# Reading a Binder Interface One Edit at a Time: A DUF4913 Domain-Containing Protein

The target is a DUF4913 domain-containing protein from Clavibacter.

Target sequence: MDDLFVEWVVEHCASVEYVWTEKRPSWCPEWWKHPEAVERLFALWTARTQAYANDEDLAAASSWWVYHWDHHAPILFDSRTGPFRNCNKEARAPVRGRGRAHPLIDATRPPAGWARSAPSQ

Starting binder sequence: MSSAERQRILIELLRQAARRLKAKLAKDGKNLDEAAIEAVVEEVVEEYAKEHGDPDESYLSERFRDLLLYLASQAVERWRQ

Co-folded model of the target and the binder:
Amino acid sequence: MDDLFVEWVVEHCASVEYVWTEKRPSWCPEWWKHPEAVERLFALWTARTQAYANDEDLAAASSWWVYHWDHHAPILFDSRTGPFRNCNKEARAPVRGRGRAHPLIDATRPPAGWARSAPSQ
Amino acid sequence: MSSAERQRILIELLRQAARRLKAKLAKDGKNLDEAAIEAVVEEVVEEYAKEHGDPDESYLSERFRDLLLYLASQAVERWRQ
């Protein structure tokens, strides 16, 4: 379970071609240390999987981008109020200009043995 | 096997499970319990393994089956509303 989720986060973040506003977005390569970010990304991943498995609604994938990703991403990357606001990684602000030298959102993999919290309560 | 390929298999198996579960829900309504959902998930996984194999156990592992069961259960829960 966690392996697929983690790899999706890494690849999804690497694939996002985002042109941020003049303000610097906040984000952390060690996203897996931030419980809110982990839960939002997990919810996004499961919703995406369901949307792409839905063969009765050909608009489901687009709805995922519009109704799920577009609502979570501004919260995740908000430098004032987002879960990453206190991380010292603004030096990795999105690359501006004609081309991309590297992914705009650099997500690393957690250490071996890491798991998203299972319901044990 | 690549991560993109594993994601594609997860989506395909969920699609197959969802078709069967939706048909069952239409017949039985509220009687589709977790055991029935698990049986459909196991059926879909075993059929895929029979047709394609699972040489490195990346997509037929217990953890993969638990994930598929979780997603299928969420889909059923959503359809009941």

The interfaces below are modelled and the binding outcomes are predicted from those models; nothing here is measured.

## Step 1: alanine 18 to asparagine

Residue 18 sits on the binder's helix 1. As alanine, it has no steady contact with the target. The edit puts a polar side chain there.

Is binding to the target preserved, improved, or reduced following alanine 18 to asparagine?

Prediction: Improved. The edit is carried forward.

Asn18 now lightly touches the target's Gln50 and Ala53. A likely reason is that its longer, polar side chain suits the space beside polar Gln50 better than alanine's small one, though the contact is slight.

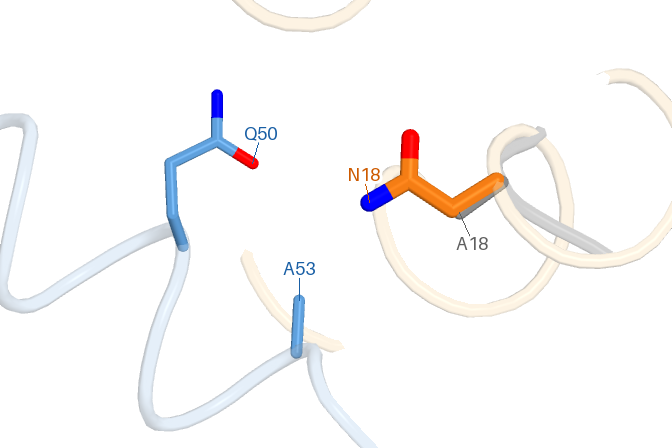
Alanine 18 to asparagine, with the old side chain in gray, the new one in orange and the target's Gln50 and Ala53 in blue. Dashes in these pictures mark polar contacts in a single prediction; the text counts only contacts that most of the models share.

## Step 2: aspartate 66 to glutamate, with alanine 75 to serine

Both positions are on the binder's helix 3. Asp66 has no steady contact with the target, while Ala75 makes only a faint one with the target's Gln50.

What is the expected binding outcome of making these two edits together?

Prediction: Probably improved binding. Both edits join the running best.

Ser75 now hydrogen-bonds to the target's Gln50, while Glu66 still has no steady partner. Elsewhere, the binder's Phe64 loses Leu4 and its Tyr70 loses Phe42. The new polar pairing at Gln50 may explain the gain, but the edits are not tested apart.

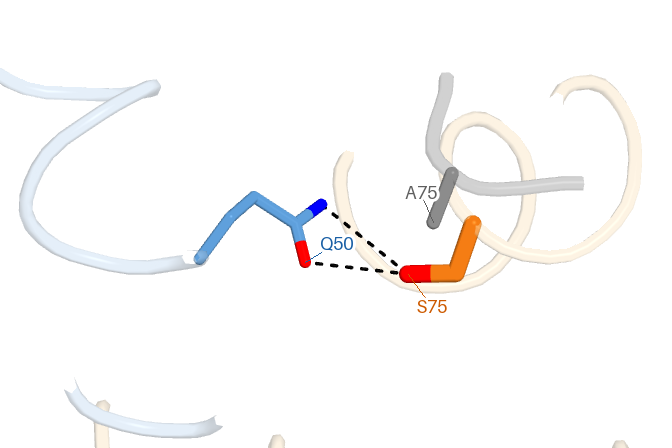
Alanine 75 to serine, shown with the target's Gln50.

## Step 3: glutamine 7 to phenylalanine

Gln7, on the binder's helix 1, hydrogen-bonds to the target's Trp45 and to the backbone of its Leu4. The edit replaces it with a large aromatic residue.

What is the binding consequence of glutamine 7 to phenylalanine?

Prediction: Reduced binding. The running best keeps Gln7.

Phe7 turns to the target's Thr49 and Tyr52, and both of the old hydrogen bonds are gone. The binder's Arg6 also loses its salt bridge with Glu7 of the target. Phenylalanine's side chain cannot form ordinary hydrogen bonds, so the lost polar contacts probably outweigh the new aromatic surface.

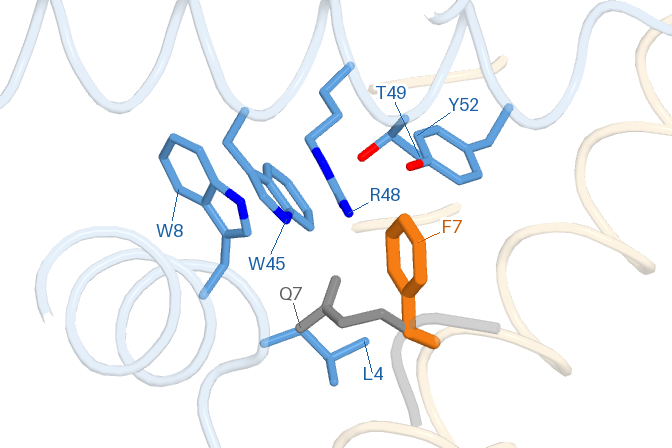
Glutamine 7 to phenylalanine, shown with the target's Leu4, Trp8, Trp45, Arg48, Thr49 and Tyr52.

## Step 4: leucine 14 to methionine, with tyrosine 59 to leucine

Leu14, on helix 1 of the binder, lies against the target's Thr49, Gln50 and Ala53. Tyr59, on helix 3, touches the target's Leu4.

In the computational model, does this pair of edits tighten or loosen the complex with the target?

Prediction: It loosens the complex. Neither edit is kept.

Met14 reaches the same three target residues, but only weakly, and Leu59 has no steady contact. The binder's Phe64 regains Leu4, which evidently does not make up the difference. Weaker contact at both positions is the likely reason, and their shares cannot be separated.

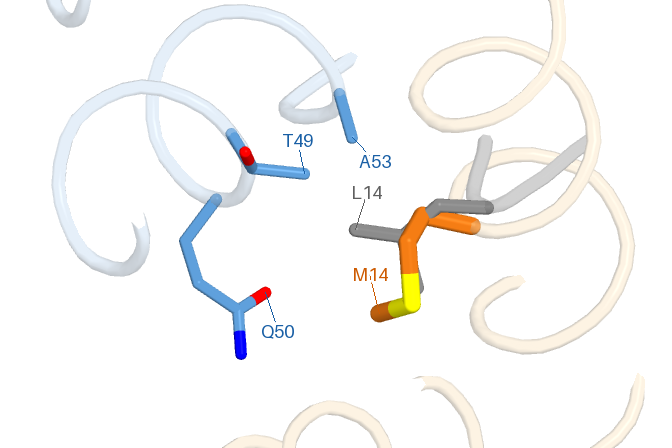
Leucine 14 to methionine, shown with the target's Thr49, Gln50 and Ala53.

## Step 5: glutamine 7 to methionine, with leucine 14 to lysine

Two helix 1 positions return. In the running best, Gln7 still hydrogen-bonds to the target's Trp45 and the Leu4 backbone, and Leu14 still rests on Thr49, Gln50 and Ala53.

Relative to the running best, would these two edits be expected to raise or lower binding to the target?

Prediction: Lower it, most likely, and by a large margin. The running best stands.

Met7 contacts the target's Leu4, Glu7 and Trp8 without the former hydrogen bonds. Lys14 hydrogen-bonds to Gln50 and touches Ala53, but loses Thr49. The likely cost is twofold: polar pairing disappears at position 7, and a charge replaces a greasy side chain at position 14. The model does not say which matters more.

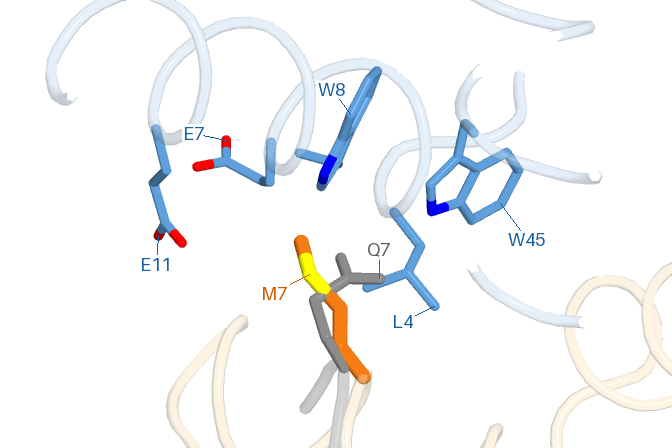
Glutamine 7 to methionine, shown with the target's Leu4, Glu7, Trp8, Glu11 and Trp45.

## Step 6: arginine 63 to valine, with leucine 71 to methionine

Both residues are on the binder's helix 3. Arg63 touches the target's Met1. Leu71 touches Thr46, and its backbone hydrogen-bonds to Gln50.

Is binding to the target preserved, improved, or reduced following these two edits?

Prediction: Reduced. The running best is unchanged.

Val63 still touches Met1. Met71 keeps the backbone hydrogen bond and even adds contact with the target's Trp45 and Thr49. However, the binder's Gln74 loses its hydrogen bond to Gln50. That loss may contribute, but the contacts do not clearly explain the result.

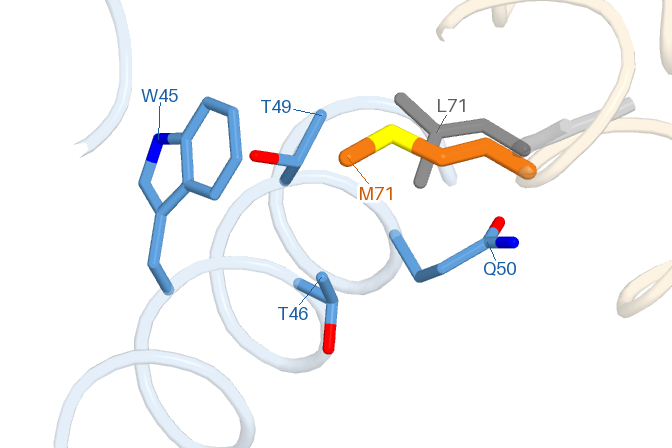
Leucine 71 to methionine, shown with the target's Trp45, Thr46, Thr49 and Gln50.

## Step 7: arginine 6 to glutamate

Arg6, on helix 1 of the binder, forms a salt bridge with the target's Glu7. The edit reverses its charge.

What is the expected binding outcome of arginine 6 to glutamate?

Prediction: Probably unchanged binding. The running best keeps Arg6.

Glu6 gives up the salt bridge and contacts the target's Leu4 instead. Meanwhile, the binder's Asn18 gains a hydrogen bond to Gln50, and its Arg63 gains a salt bridge with Asp3. These gains may offset the lost charge pairing.

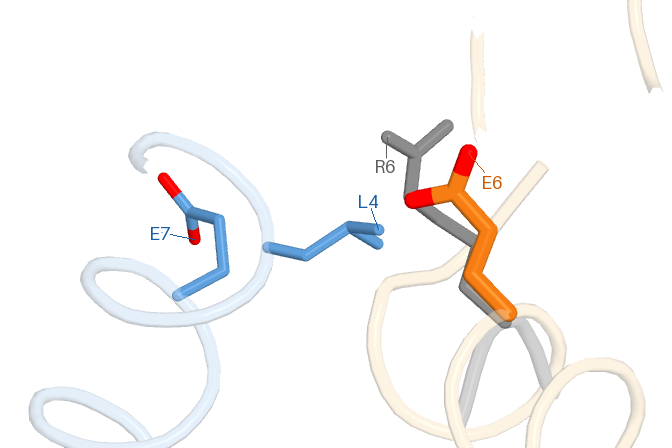
Arginine 6 to glutamate, shown with the target's Leu4 and Glu7.

## Step 8: phenylalanine 64 to tyrosine, with leucine 67 to alanine

These neighbors are on the binder's helix 3. Phe64 makes slight contact with the target's Met1, while Leu67 rests against Met1 and Trp45.

What is the binding consequence of this double edit?

Prediction: Enhanced binding. Both edits enter the running best.

Tyr64 now contacts the target's Leu4, and Ala67 keeps Met1 but loses Trp45. Elsewhere on the binder, Ser3 hydrogen-bonds to the Glu7 backbone, Asn18 to Gln50, and Arg63 forms a salt bridge with Asp3. The added polar contacts plausibly outweigh the smaller greasy surface at position 67, but the credit belongs to the pair.

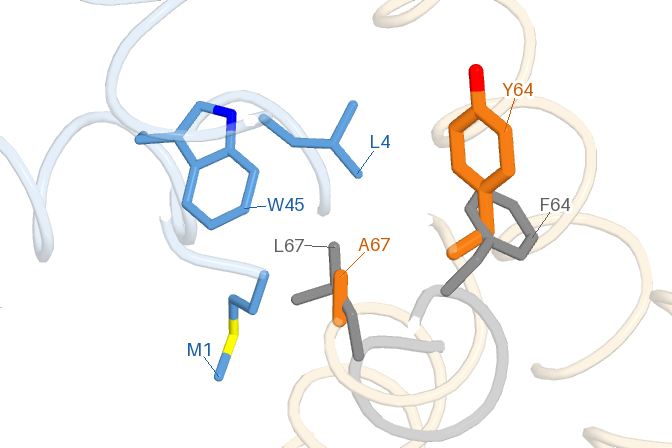
Phenylalanine 64 to tyrosine and leucine 67 to alanine, shown with the target's Met1, Leu4 and Trp45.

## Step 9: leucine 14 to arginine, with arginine 78 to valine

Leu14, on helix 1, still lies against the target's Thr49, Gln50 and Ala53. Arg78, on helix 3, has only a marginal contact with Gln50.

In the computational model, do these edits tighten or loosen the complex with the target?

Prediction: They loosen it considerably. The running best stays as it is.

Arg14 hydrogen-bonds to Gln50 and touches Ala53, but loses Thr49; Val78 has no steady contact. The binder's Asn18, Leu71 and Gln74 all lose their hydrogen bonds to Gln50. A large charged side chain probably fits poorly where leucine sat, though the second edit clouds the comparison.

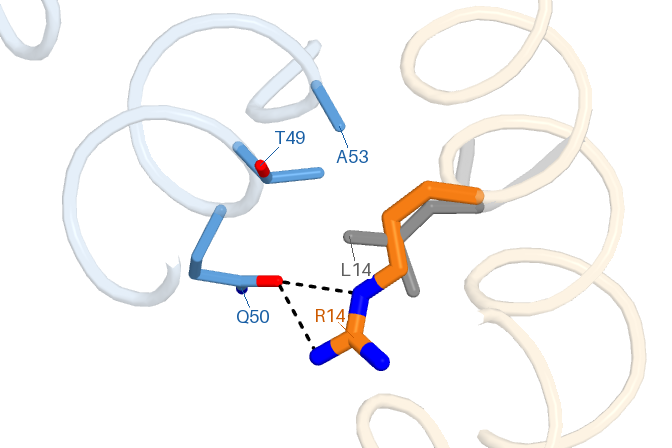
Leucine 14 to arginine, shown with the target's Thr49, Gln50 and Ala53.

## Step 10: arginine 15 to tyrosine

Arg15, on the binder's helix 1, hydrogen-bonds to the backbone of the target's Tyr52 and lies against Ala53 and Asp55.

Relative to the running best, would arginine 15 to tyrosine be expected to raise or lower binding to the target?

Prediction: Neither; it would likely leave binding unchanged. Arg15 remains in the running best.

Tyr15 still contacts Ala53 and Asp55 but lacks the hydrogen bond, and the binder's Arg19 loses its salt bridge with Asp55. The retained contacts may be enough to hold the prediction level.

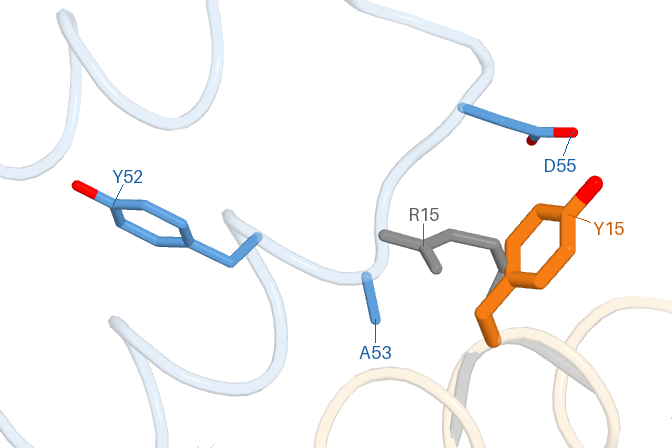
Arginine 15 to tyrosine, shown with the target's Tyr52, Ala53 and Asp55.

## Step 11: leucine 14 to phenylalanine, with leucine 71 to alanine

Leu14, on helix 1, touches the target's Thr49, Gln50 and Ala53. Leu71, on helix 3, touches Thr46 and Thr49, and its backbone hydrogen-bonds to Gln50.

Is binding to the target preserved, improved, or reduced following these two edits?

Prediction: Reduced. Both leucines stay.

Phe14 contacts the same three target residues, whereas Ala71 is left with a faint touch on Gln50. The binder's Asn18 and Gln74 lose hydrogen bonds to Gln50, while Arg78 gains one. Alanine's small size probably costs contact at position 71; any separate effect of Phe14 is unresolved.

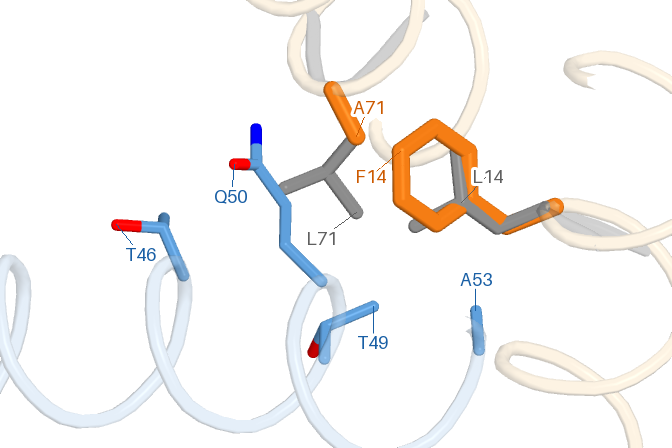
Leucine 14 to phenylalanine and leucine 71 to alanine, shown with the target's Thr46, Thr49, Gln50 and Ala53.

## Step 12: glutamate 66 to leucine

Glu66, on the binder's helix 3, now touches the target's Met1 and hydrogen-bonds to its backbone.

What is the expected binding outcome of glutamate 66 to leucine?

Prediction: Probably unchanged binding. The running best keeps Glu66.

Leu66 only brushes Met1, and the hydrogen bond is gone. The binder's Arg63 gains contact with Asp3. The lost hydrogen bond apparently contributes little to the prediction.

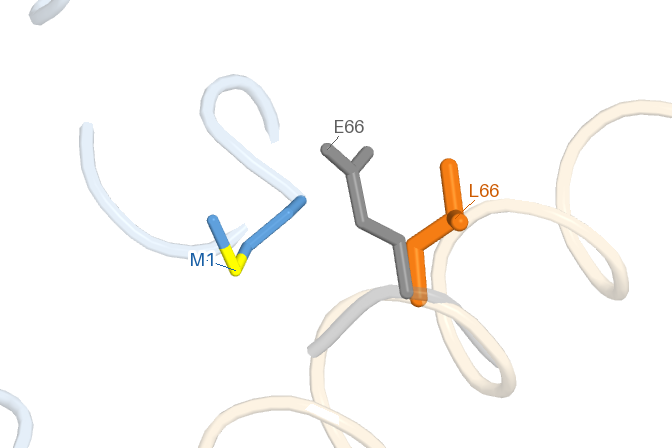
Glutamate 66 to leucine, shown with the target's Met1.

## Step 13: serine 3 to glutamate

Ser3, on the binder's helix 1, touches the target's Glu7 and Glu11 and hydrogen-bonds to the Glu7 backbone.

What is the binding consequence of serine 3 to glutamate?

Prediction: Unaltered binding. Ser3 stays in the running best.

Glu3 contacts Glu7, Trp8 and Glu11, but loses the hydrogen bond and brings a negative charge near negative Glu11. The added contact with Trp8 may balance those costs.

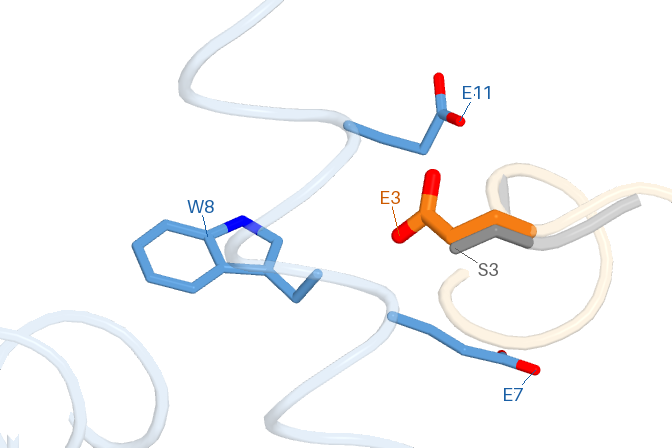
Serine 3 to glutamate, shown with the target's Glu7, Trp8 and Glu11.

## Step 14: arginine 15 to glutamate, with arginine 78 to glutamine

Arg15, on helix 1, again starts with its hydrogen bond to the target's Tyr52 backbone and its contacts with Ala53 and Asp55. Arg78, on helix 3, barely reaches Gln50.

In the computational model, does this pair tighten or loosen the complex with the target?

Prediction: Neither; the modelled complex is about as strong as before. The running best is retained.

Glu15 still contacts Ala53 and Asp55, despite sharing Asp55's negative charge, and Gln78 has no steady contact. The binder's Arg63 gains contact with Asp3, which may help offset the loss.

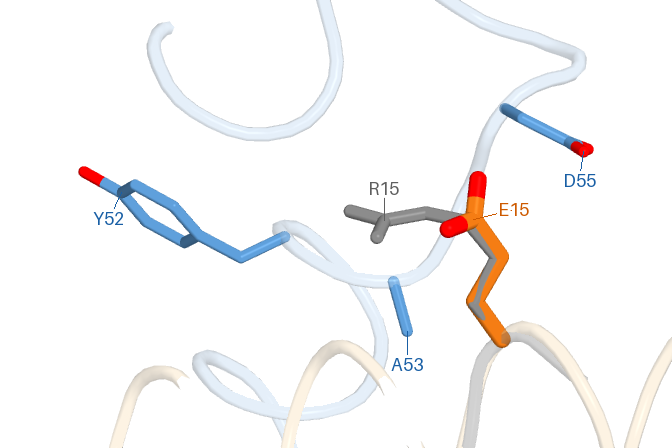
Arginine 15 to glutamate, shown with the target's Tyr52, Ala53 and Asp55.

## Step 15: arginine 63 to valine

Arg63, on the binder's helix 3, now forms salt bridges with the target's Asp3 and Glu7 and touches Leu4.

Relative to the running best, would arginine 63 to valine alone be expected to raise or lower binding to the target?

Prediction: Neither; binding would likely stay level. Arg63 is kept.

Val63 retains only the contact with Leu4. The salt bridges apparently add little to the prediction, perhaps because valine's greasy side chain still suits leucine.

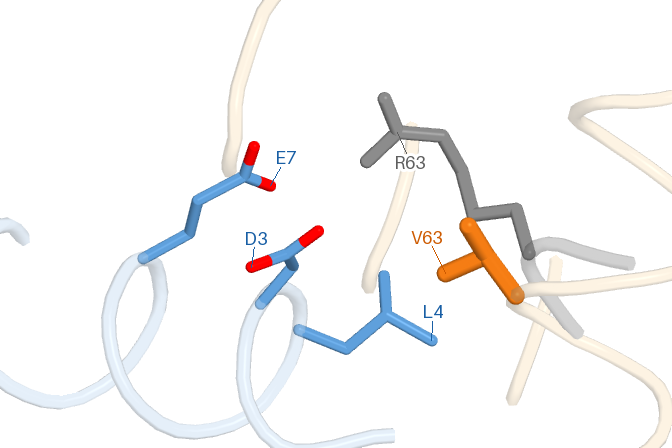
Arginine 63 to valine, shown with the target's Asp3, Leu4 and Glu7.

## Step 16: glutamate 42 to arginine, with glutamate 66 to serine

Glu42, on the binder's helix 2, has no steady target contact. Glu66, on helix 3, touches the target's Met1 and hydrogen-bonds to its backbone.

Is binding to the target preserved, improved, or reduced following these two edits?

Prediction: Preserved. Neither edit replaces the running best.

Arg42 also finds no steady partner. Ser66 keeps the hydrogen bond to the Met1 backbone, which fits the level result.

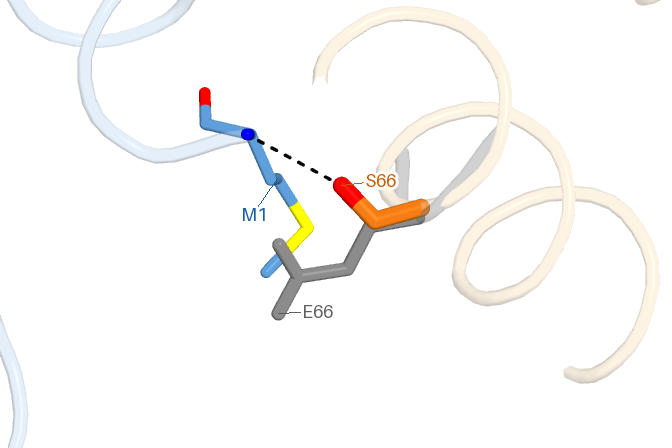
Glutamate 66 to serine, shown with the target's Met1.

## The overall best

The best design is the running best from step 8. It carries asparagine 18, tyrosine 64, glutamate 66, alanine 67 and serine 75, and its predicted binding is far better than the starting design's.

Final binder sequence: MSSAERQRILIELLRQANRRLKAKLAKDGKNLDEAAIEAVVEEVVEEYAKEHGDPDESYLSERYREALLYLASQSVERWRQ

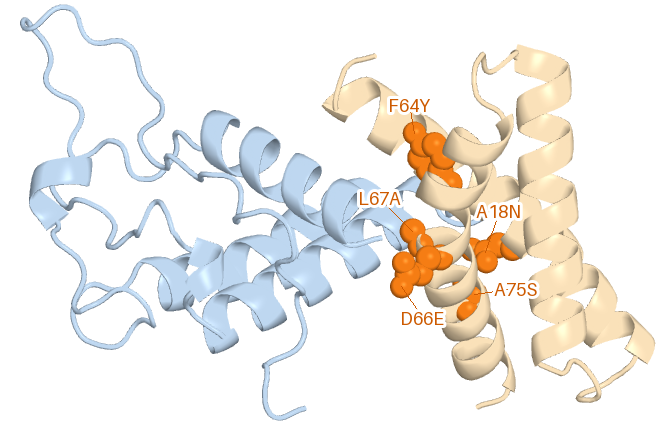
The whole final complex, with the target in pale blue, the binder in pale orange and the side chains that differ from the start as orange spheres.

## What this target wants from a binder

The predictions favor a polar, hydrogen-bonding side chain at position 7, facing the target's Leu4 backbone and Trp45. Phenylalanine alone lowers predicted binding there, and methionine does so alongside another edit.

At position 14, they favor leucine against Thr49, Gln50 and Ala53. Methionine, phenylalanine, lysine and arginine all accompany losses, with the two charged residues in the largest ones. Each came with a second edit, so this lesson is strong but not isolated.

Leucine also looks best at position 71, near Thr46 and Thr49, with the same caution: methionine and alanine were each tested in a pair.

Around the target's Gln50, small polar side chains are favored: asparagine at 18, supported on its own, and serine at 75, supported only in a pair. Tyrosine 64 and alanine 67 are favored together.

Positions 3, 6, 15, 63 and 66 appear tolerant, even where a salt bridge or hydrogen bond disappears. They are better places to vary the binder than positions 7 and 14. The main things to avoid are swapping the polar residue at 7 for a greasy one and placing a charge at 14.